The starting design is a 90-residue minibinder that lays its first helix across a DUF5105 domain-containing protein from Enterococcus. Nothing here was measured: the structures and outcomes all come from a predictive model.

Target sequence: MDKLNQTINEKNQEIDQLKQQDGTKAKEEVTEAQRKTAEEFGQLAIDKSLSRNELTEKLKDVATQEVIDKLSPVDDDHQHDDYGSYSFTLGDVQTYAQTSSVKEEQNFVVFVDYTIGNPQFKDVKPQKIKGGLTVTEKQVDGQWKVTDFSYFTR

Starting design: GKYTEKQKTRIKAAIAIAVAQAFLFLGDNNFTLTVIPTDDPDNPIRLEIHLKNKDGEFRITIDVDKDGKYSVLKEKNGDPVEEVSGVFEQ

Predicted starting complex, target first:
């Protein structure tokens, strides 16, 4: 009886530890998923080689339509125009959760380096940009989405 | 203006920087870009981006020095809000 009770207690402790680890892992996975969402948004938000339709499709599950409209206003055309398509190459990306984050609203800073060029200027090398975004996420219909952002340069 | 071939290449590179900085600052590309004459031999190239809309008046000034270093000043309603600098890729 004493050995059986000890075994039961040890199993119950192991189960509690696994539940605690699962709760921590679930919280980390939700936080990591939100961080990855902010990172994906930042990479797309700086890619001005994308058309409005391409940007909308890539961001439909990432951001609210209000945010997508802010990126590409109705009377703006991000498609190739008189100067040709912009070249875009992604560099280093670093995304951090900000201390202002709470359960209902998560805030991130995305540091995004990239190069941009106009291939019509063949004698000119594409240029490096050190960009950044602040990104706000909230739950919308049970899904975390970007609901606000702003650009900054570093 | 009369620019050397090296300065013309730097102007083209500065335009790419200006466009990227305008996207980061304004969130769209509905702006005017102008090459501004300069008599300063230490800063021979200046570009200006200007946009006025319902949110305010926005200006980006890009100066390129004689050595190919550039500086960017961003202004909202005449107030400086951001400064950055860099060197062109060669």
């Amino acid at each position: 009886m004493d050995k059986l009770n000890q075994t039961i207690n040890e199993k119950n402790q192991e189960i509690d530890q696994l539940k605690q680890q699962d709760g921590t892992k679930a919280k980390e996975e939700v936080t990591e998923a939100q961080r990855k969402t902010a990172e994906e948004f930042g990479q797309l938000a700086i890619d001005k080689s994308l058309s409005r339709n391409e940007l909308t499709e890539k961001l439909k599950d990432v951001a609210t339509q209000e945010v997508i409209d802010k990126l590409s206003p109705v009377d703006d055309d991000h498609q190739h125009d008189d100067y040709g398509s912009y070249s875009f190459t992604l560099g280093d990306v670093q995304t951090y959760a900000q201390t202002s984050s709470v359960k209902e609203e998560q805030n991130f800073v995305v540091f995004v380096d990239y190069t941009i060029g106009n291939p019509q200027f063949k004698d000119v090398k594409p240029q490096k940009i050190k960009g950044g975004l602040t990104v706000t996420e909230k739950q919308v219909d049970g899904q975390w989405k970007v609901t606000d952002f702003s650009y900054f340069t570093r | 203006g009369k620019y050397t071939e090296k300065q013309k290449t730097r102007i083209k590179a500065a335009i790419a920087i200006a466009v990227a900085q305008a996207f980061l600052f304004l969130g769209d590309n509905n702006f005017t870009l102008t090459v501004i004459p300069t008599d300063d031999p230490d800063n021979p190239i200046r570009l200006e981006i200007h946009l006025k809309n319902k949110d305010g008046e926005f200006r980006i000034t890009i100066d390129v020095d004689k050595d190919g270093k550039y500086s960017v000043l961003k202004e909202k309603n005449g107030d400086p809000v951001e400064e950055v600098s860099g060197v062109f890729e060669q």

Along that helix, the binder's V19, A20, F23 and L24 meet a largely hydrophobic target surface formed by Y86, I116, I129 and Y151, together with K48 and T153. Binder K12 rests against target F121 and V124 and pairs with target D123. The binder's Q21, K74 and E82 all hydrogen-bond to target T153, while its tail, F88 to Q90, runs beside target residues K125 to K128. This design is the first reference, and each candidate is a single change to the reference of the moment.

V81F ranks worse than the reference. V81, on the binder's fifth strand, has no lasting contact with the target, yet with phenylalanine there the model cannot place the binder reliably. The contacts do not explain why.

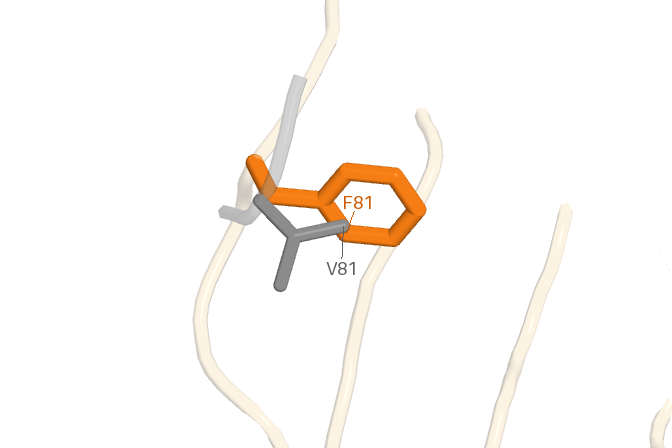
V81F, with no target residue near enough to draw; close-ups show the old side chain in gray, the new one in orange and target residues in blue. Throughout, dashed lines are the polar contacts of just the one model drawn; the description keeps to bonds found in a majority of the models.

Q21N is predicted to impair binding. The glutamine reaches from the helix to hydrogen-bond with target T153, and asparagine leaves the pose uncertain. It offers the same amide on a side chain one carbon shorter, so it may simply fall short.

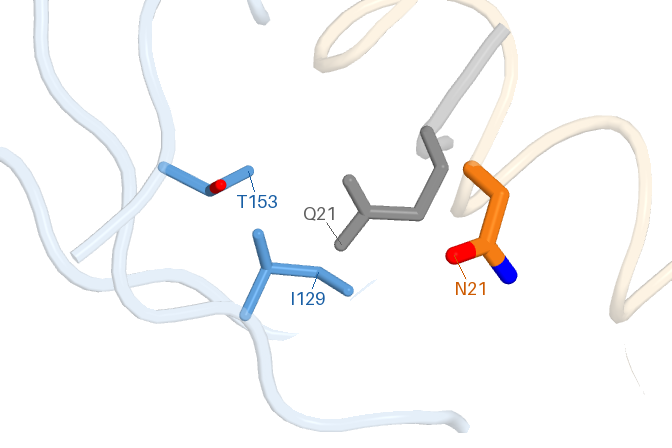
Q21N beside target I129 and T153.

Q21D, at the same position, is expected to hurt. No dependable pose remains to support the bond to target T153. Aspartate is as short as asparagine, and it also brings a charge close to the target's nonpolar I129.

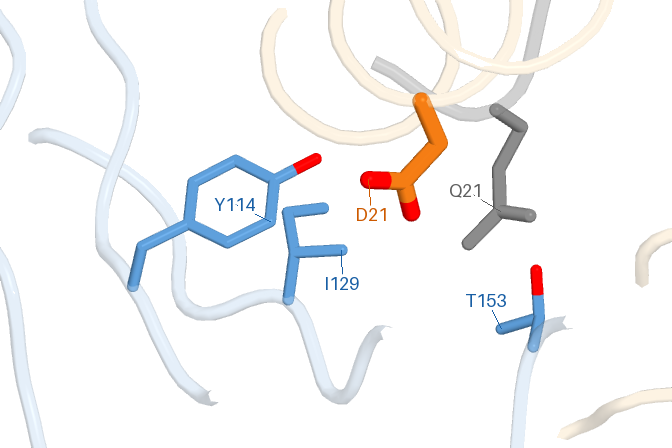
Q21D laid onto the reference pose, with target Y114, I129 and T153.

With K74S, the binder is less likely to bind, by the model. K74 extends from the fourth strand to hydrogen-bond with target T153. Serine probably cannot span that distance, and the candidate's placement becomes unclear.

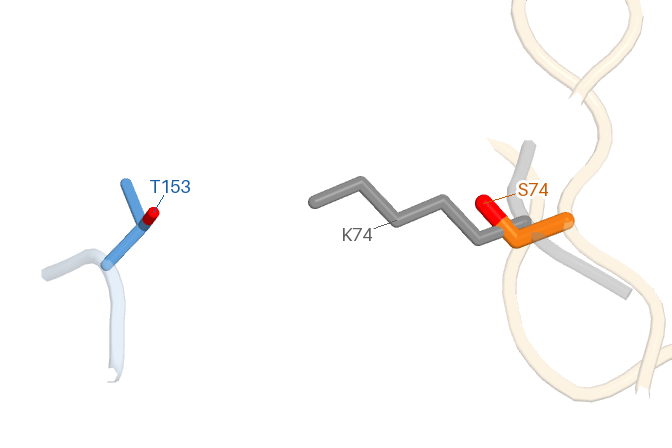
K74S and target T153.

The change E89D ranks worse. In the binder's tail, E89 lies against target K125, Q127 and K128, with a backbone hydrogen bond to Q127 and a salt bridge to K128. Aspartate keeps the charge but yields no trustworthy complex, which suggests that glutamate's length matters.

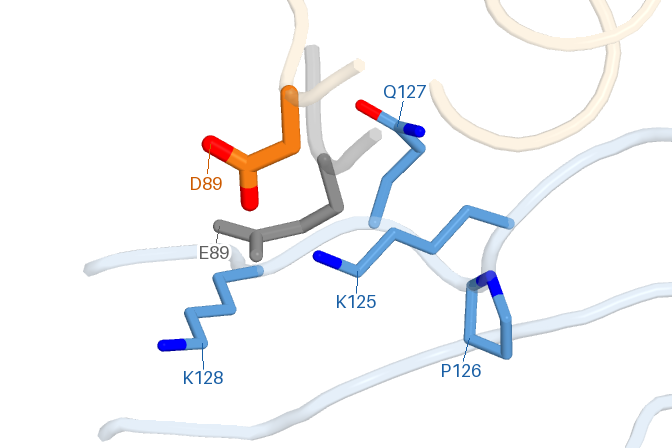
E89D alongside target K125, P126, Q127 and K128.

D28A is predicted to improve binding greatly, and it becomes the reference. The loop aspartate sits against target P73, whereas alanine makes no consistent contact. The gains appear along the helix: binder T9 hydrogen-bonds to target D123, and binder A16 and V19 meet target Y86 and Y83, respectively. Removing a negative charge near target D76 may let the helix settle more closely.

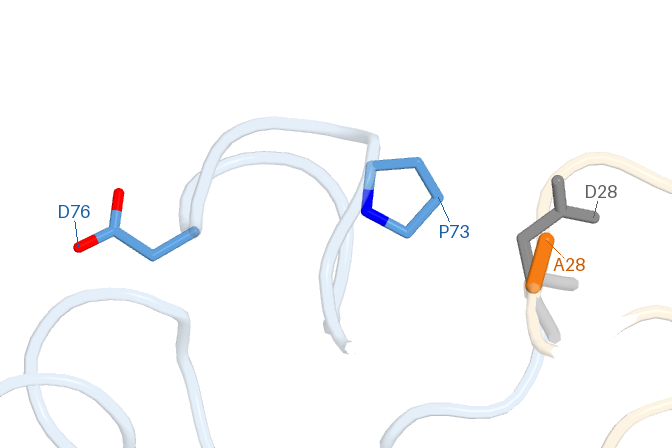
D28A near target P73 and D76.

A20Y ranks far worse than this new reference. The small alanine fits against target I116 and I129. Tyrosine reaches target K48, Y86, F88, Y114 and I116 and hydrogen-bonds to the backbone of target I46, but the binder shifts. Although binder F23 gains target Y86, binder T9, A16 and V19 lose target D123, Y86 and I116, respectively. The ring seems to win its own contacts at the expense of the rest of the helix.

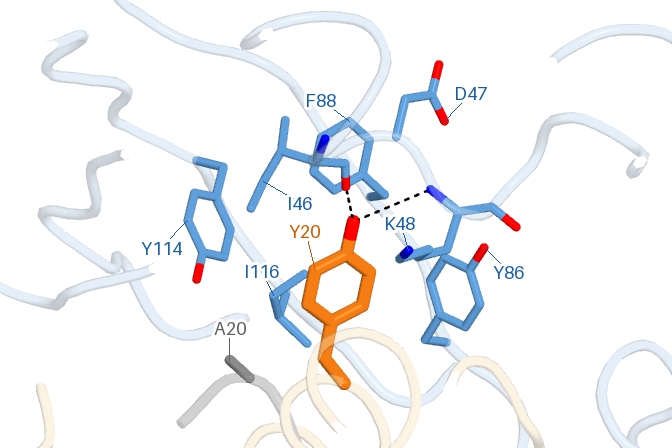
A20Y among target I46, K48, Y86, F88, Y114 and I116.

L24V makes the binder much less likely to bind, by the model. L24 sits on target G131 and Y151, and with valine the complex is poorly defined. Valine is shorter and branches close to the backbone, so it may both underfill this spot and suit the helix less well.

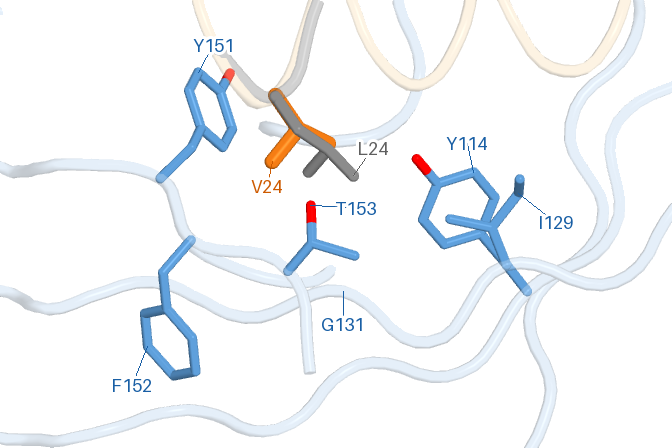
L24V laid onto the reference pose, with target I129, G131, Y151 and T153.

G27F is expected to hurt badly. This loop glycine only grazes target K48, K70, L71, P73 and Y151, and the model finds no convincing placement once it is replaced. There may be no room for a ring, or the loop may need glycine's backbone freedom.

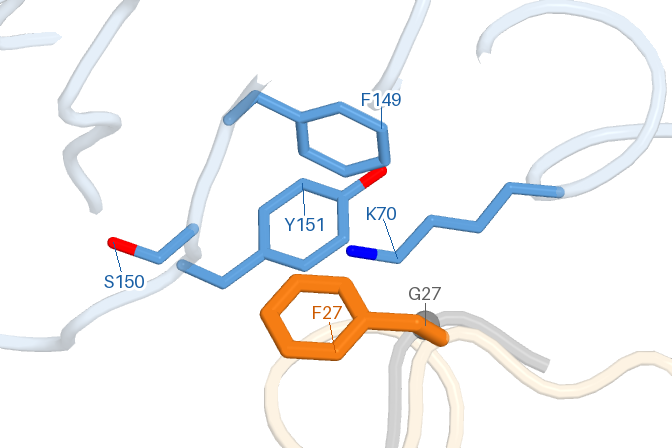
G27F with target K70, F149, S150 and Y151.

Q90W is predicted to impair binding severely. In the reference, the binder's terminal glutamine just brushes target K125; with tryptophan, the whole pose is in doubt. So light a contact does not account for so large an effect.

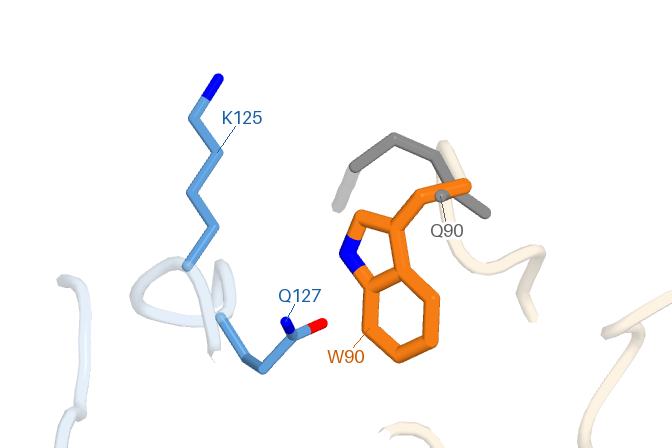
Q90W laid onto the reference pose, beside target K125 and Q127.

The F23K candidate ranks far worse. F23 projects from the helix onto target K48 and F88, and lysine gives no settled arrangement. A likely reason is that it trades a hydrophobic contact for a positive charge beside the target's own lysine.

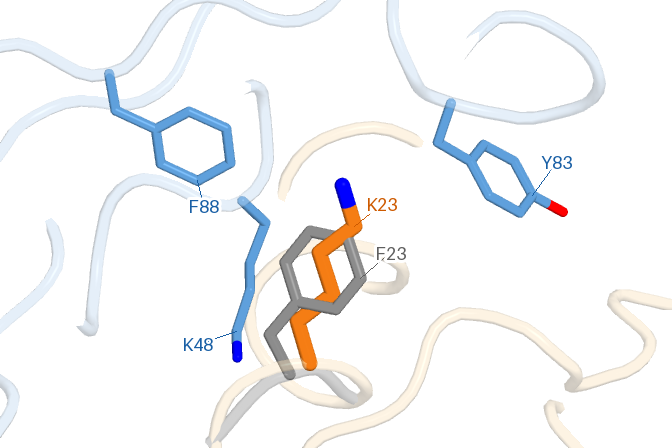
F23K laid onto the reference pose, with target K48, Y83 and F88.

Q21H is expected to help, and it joins D28A in the reference. Histidine rests against target T153 in place of glutamine's hydrogen bond, while binder E82 gains a hydrogen bond to that threonine. Binder L24 loses target G131, and binder V84 loses target T153. Taken with asparagine and aspartate, this suggests that filling the space at position 21 matters more than making a hydrogen bond from it.

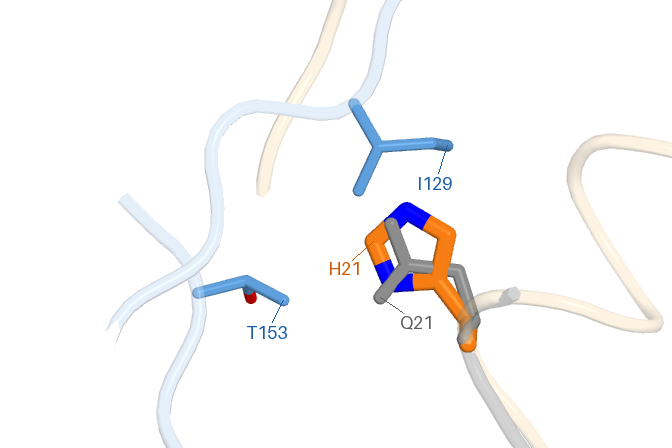
Q21H beside target I129 and T153.

A28N ranks about level with the reference, so alanine stays. Where alanine has no stable partner, asparagine hydrogen-bonds to target K48. The backbones of binder F23 and G27 also bond to target Y83, and target T153 exchanges its contact with binder L24 for one with V84. The added bonds bring no net predicted gain. Since both neutral residues serve, the trouble with aspartate is probably its charge.

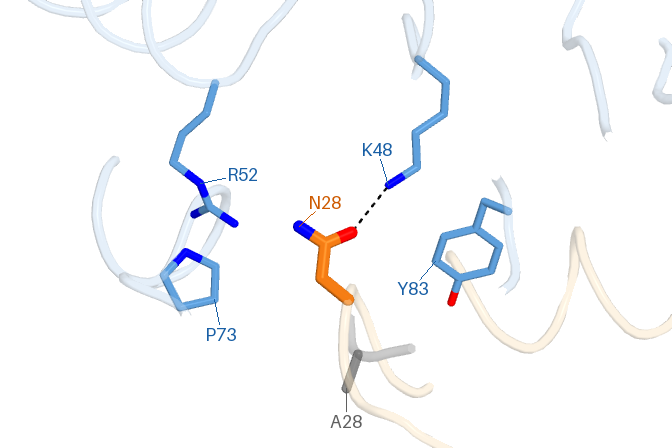
A28N with the earlier binder laid onto the new pose, showing target K48, R52, P73 and Y83.

F23K, now made on the reference that carries H21, leaves the binder far less likely to bind, by the model. Here F23 leans on target K48, and lysine again leaves the docking unresolved. The penalty thus holds with either glutamine or histidine at position 21.

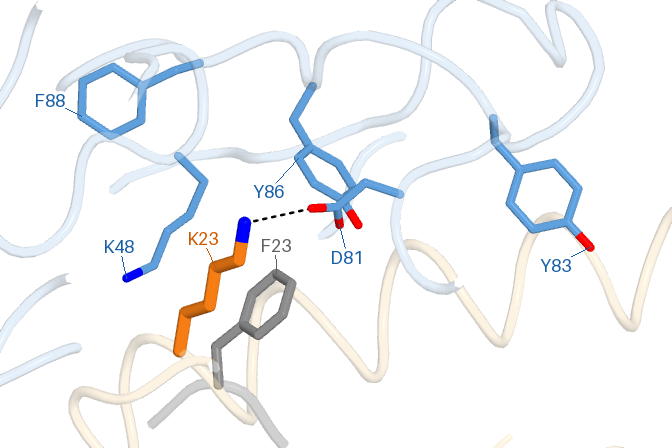
F23K among target K48, D81, Y83, Y86 and F88.

F23L leaves predicted binding essentially unchanged and is not carried forward. Leucine keeps the contact with target K48 and adds target F88. Binder L24 moves from target T153 to K48, binder V84 gains target T153, binder A20 loses target I129, and binder E89 loses its salt bridge to target K128. Set against the lysine results, this implies that position 23 needs a hydrophobic side chain, which need not be aromatic.

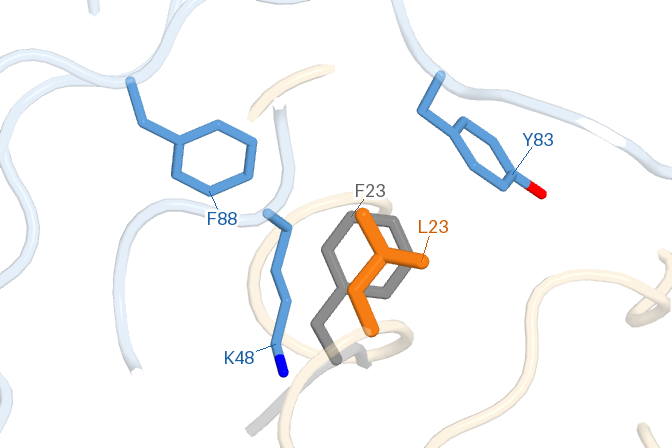
F23L with target K48, Y83 and F88.

I15K is predicted to impair binding. Both side chains only skim target Y86 from the helix, but the distant salt bridge between binder E89 and target K128 disappears. F23L loses that same bridge without penalty, so the contacts leave this result unexplained.

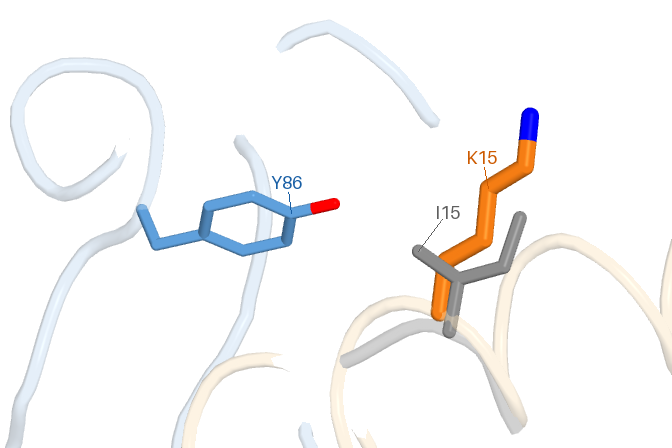
I15K next to target Y86.

F88L ranks better and is kept. In the binder's tail, phenylalanine lies against target Q127, which leucine hardly reaches. A smaller side chain might let the tail sit more comfortably, but no new contact accounts for the gain.

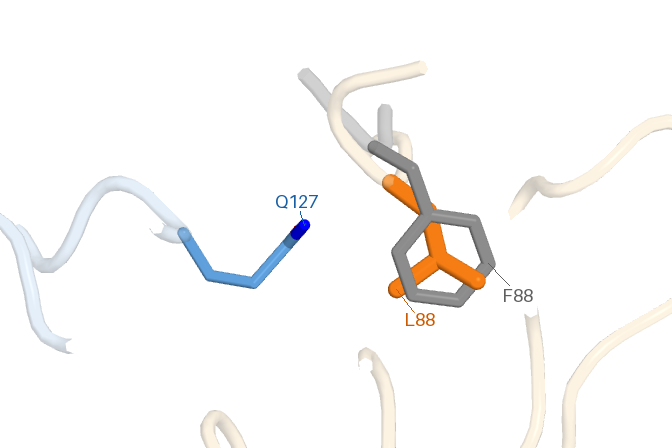
F88L next to target Q127.

The best design overall carries D28A, Q21H and F88L. It ranks far better than the start, and its interface is predicted with confidence.

Final design: GKYTEKQKTRIKAAIAIAVAHAFLFLGANNFTLTVIPTDDPDNPIRLEIHLKNKDGEFRITIDVDKDGKYSVLKEKNGDPVEEVSGVLEQ

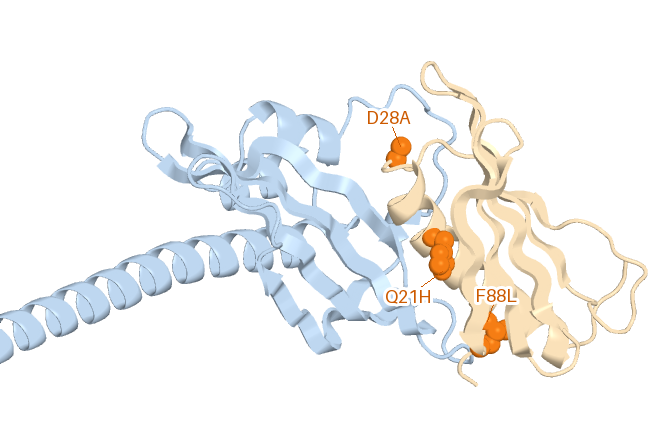
The whole final complex, with the target in pale blue, the binder in pale orange and the side chains from D28A, Q21H and F88L as orange spheres.

Against this target, the predictions favor a closely seated helix with a hydrophobic face. Binder V19 covers target Y83, Y86 and I116. Position 20 does better small, as alanine against target I116 and I129. Position 23 takes phenylalanine or leucine against target K48 and F88, and position 24 prefers leucine to valine at target Y151.

Around target T153, the predictions favor side chains with enough reach: histidine at binder position 21, supported by K74 and E82. In the binder's tail, they favor glutamate at 89 beside target Q127 and K128, and leucine over phenylalanine at 88. The loop after the helix does best with glycine at 27 and a neutral residue at 28, where replacing aspartate gives the largest predicted gain.

The changes to avoid, by the model, are large rings at binder positions 20, 27, 81 and 90, lysine at 15 or 23, and shortened side chains at 21, 24, 74 and 89. Extra contacts alone are a poor guide, so judge each change by how the whole helix sits afterward.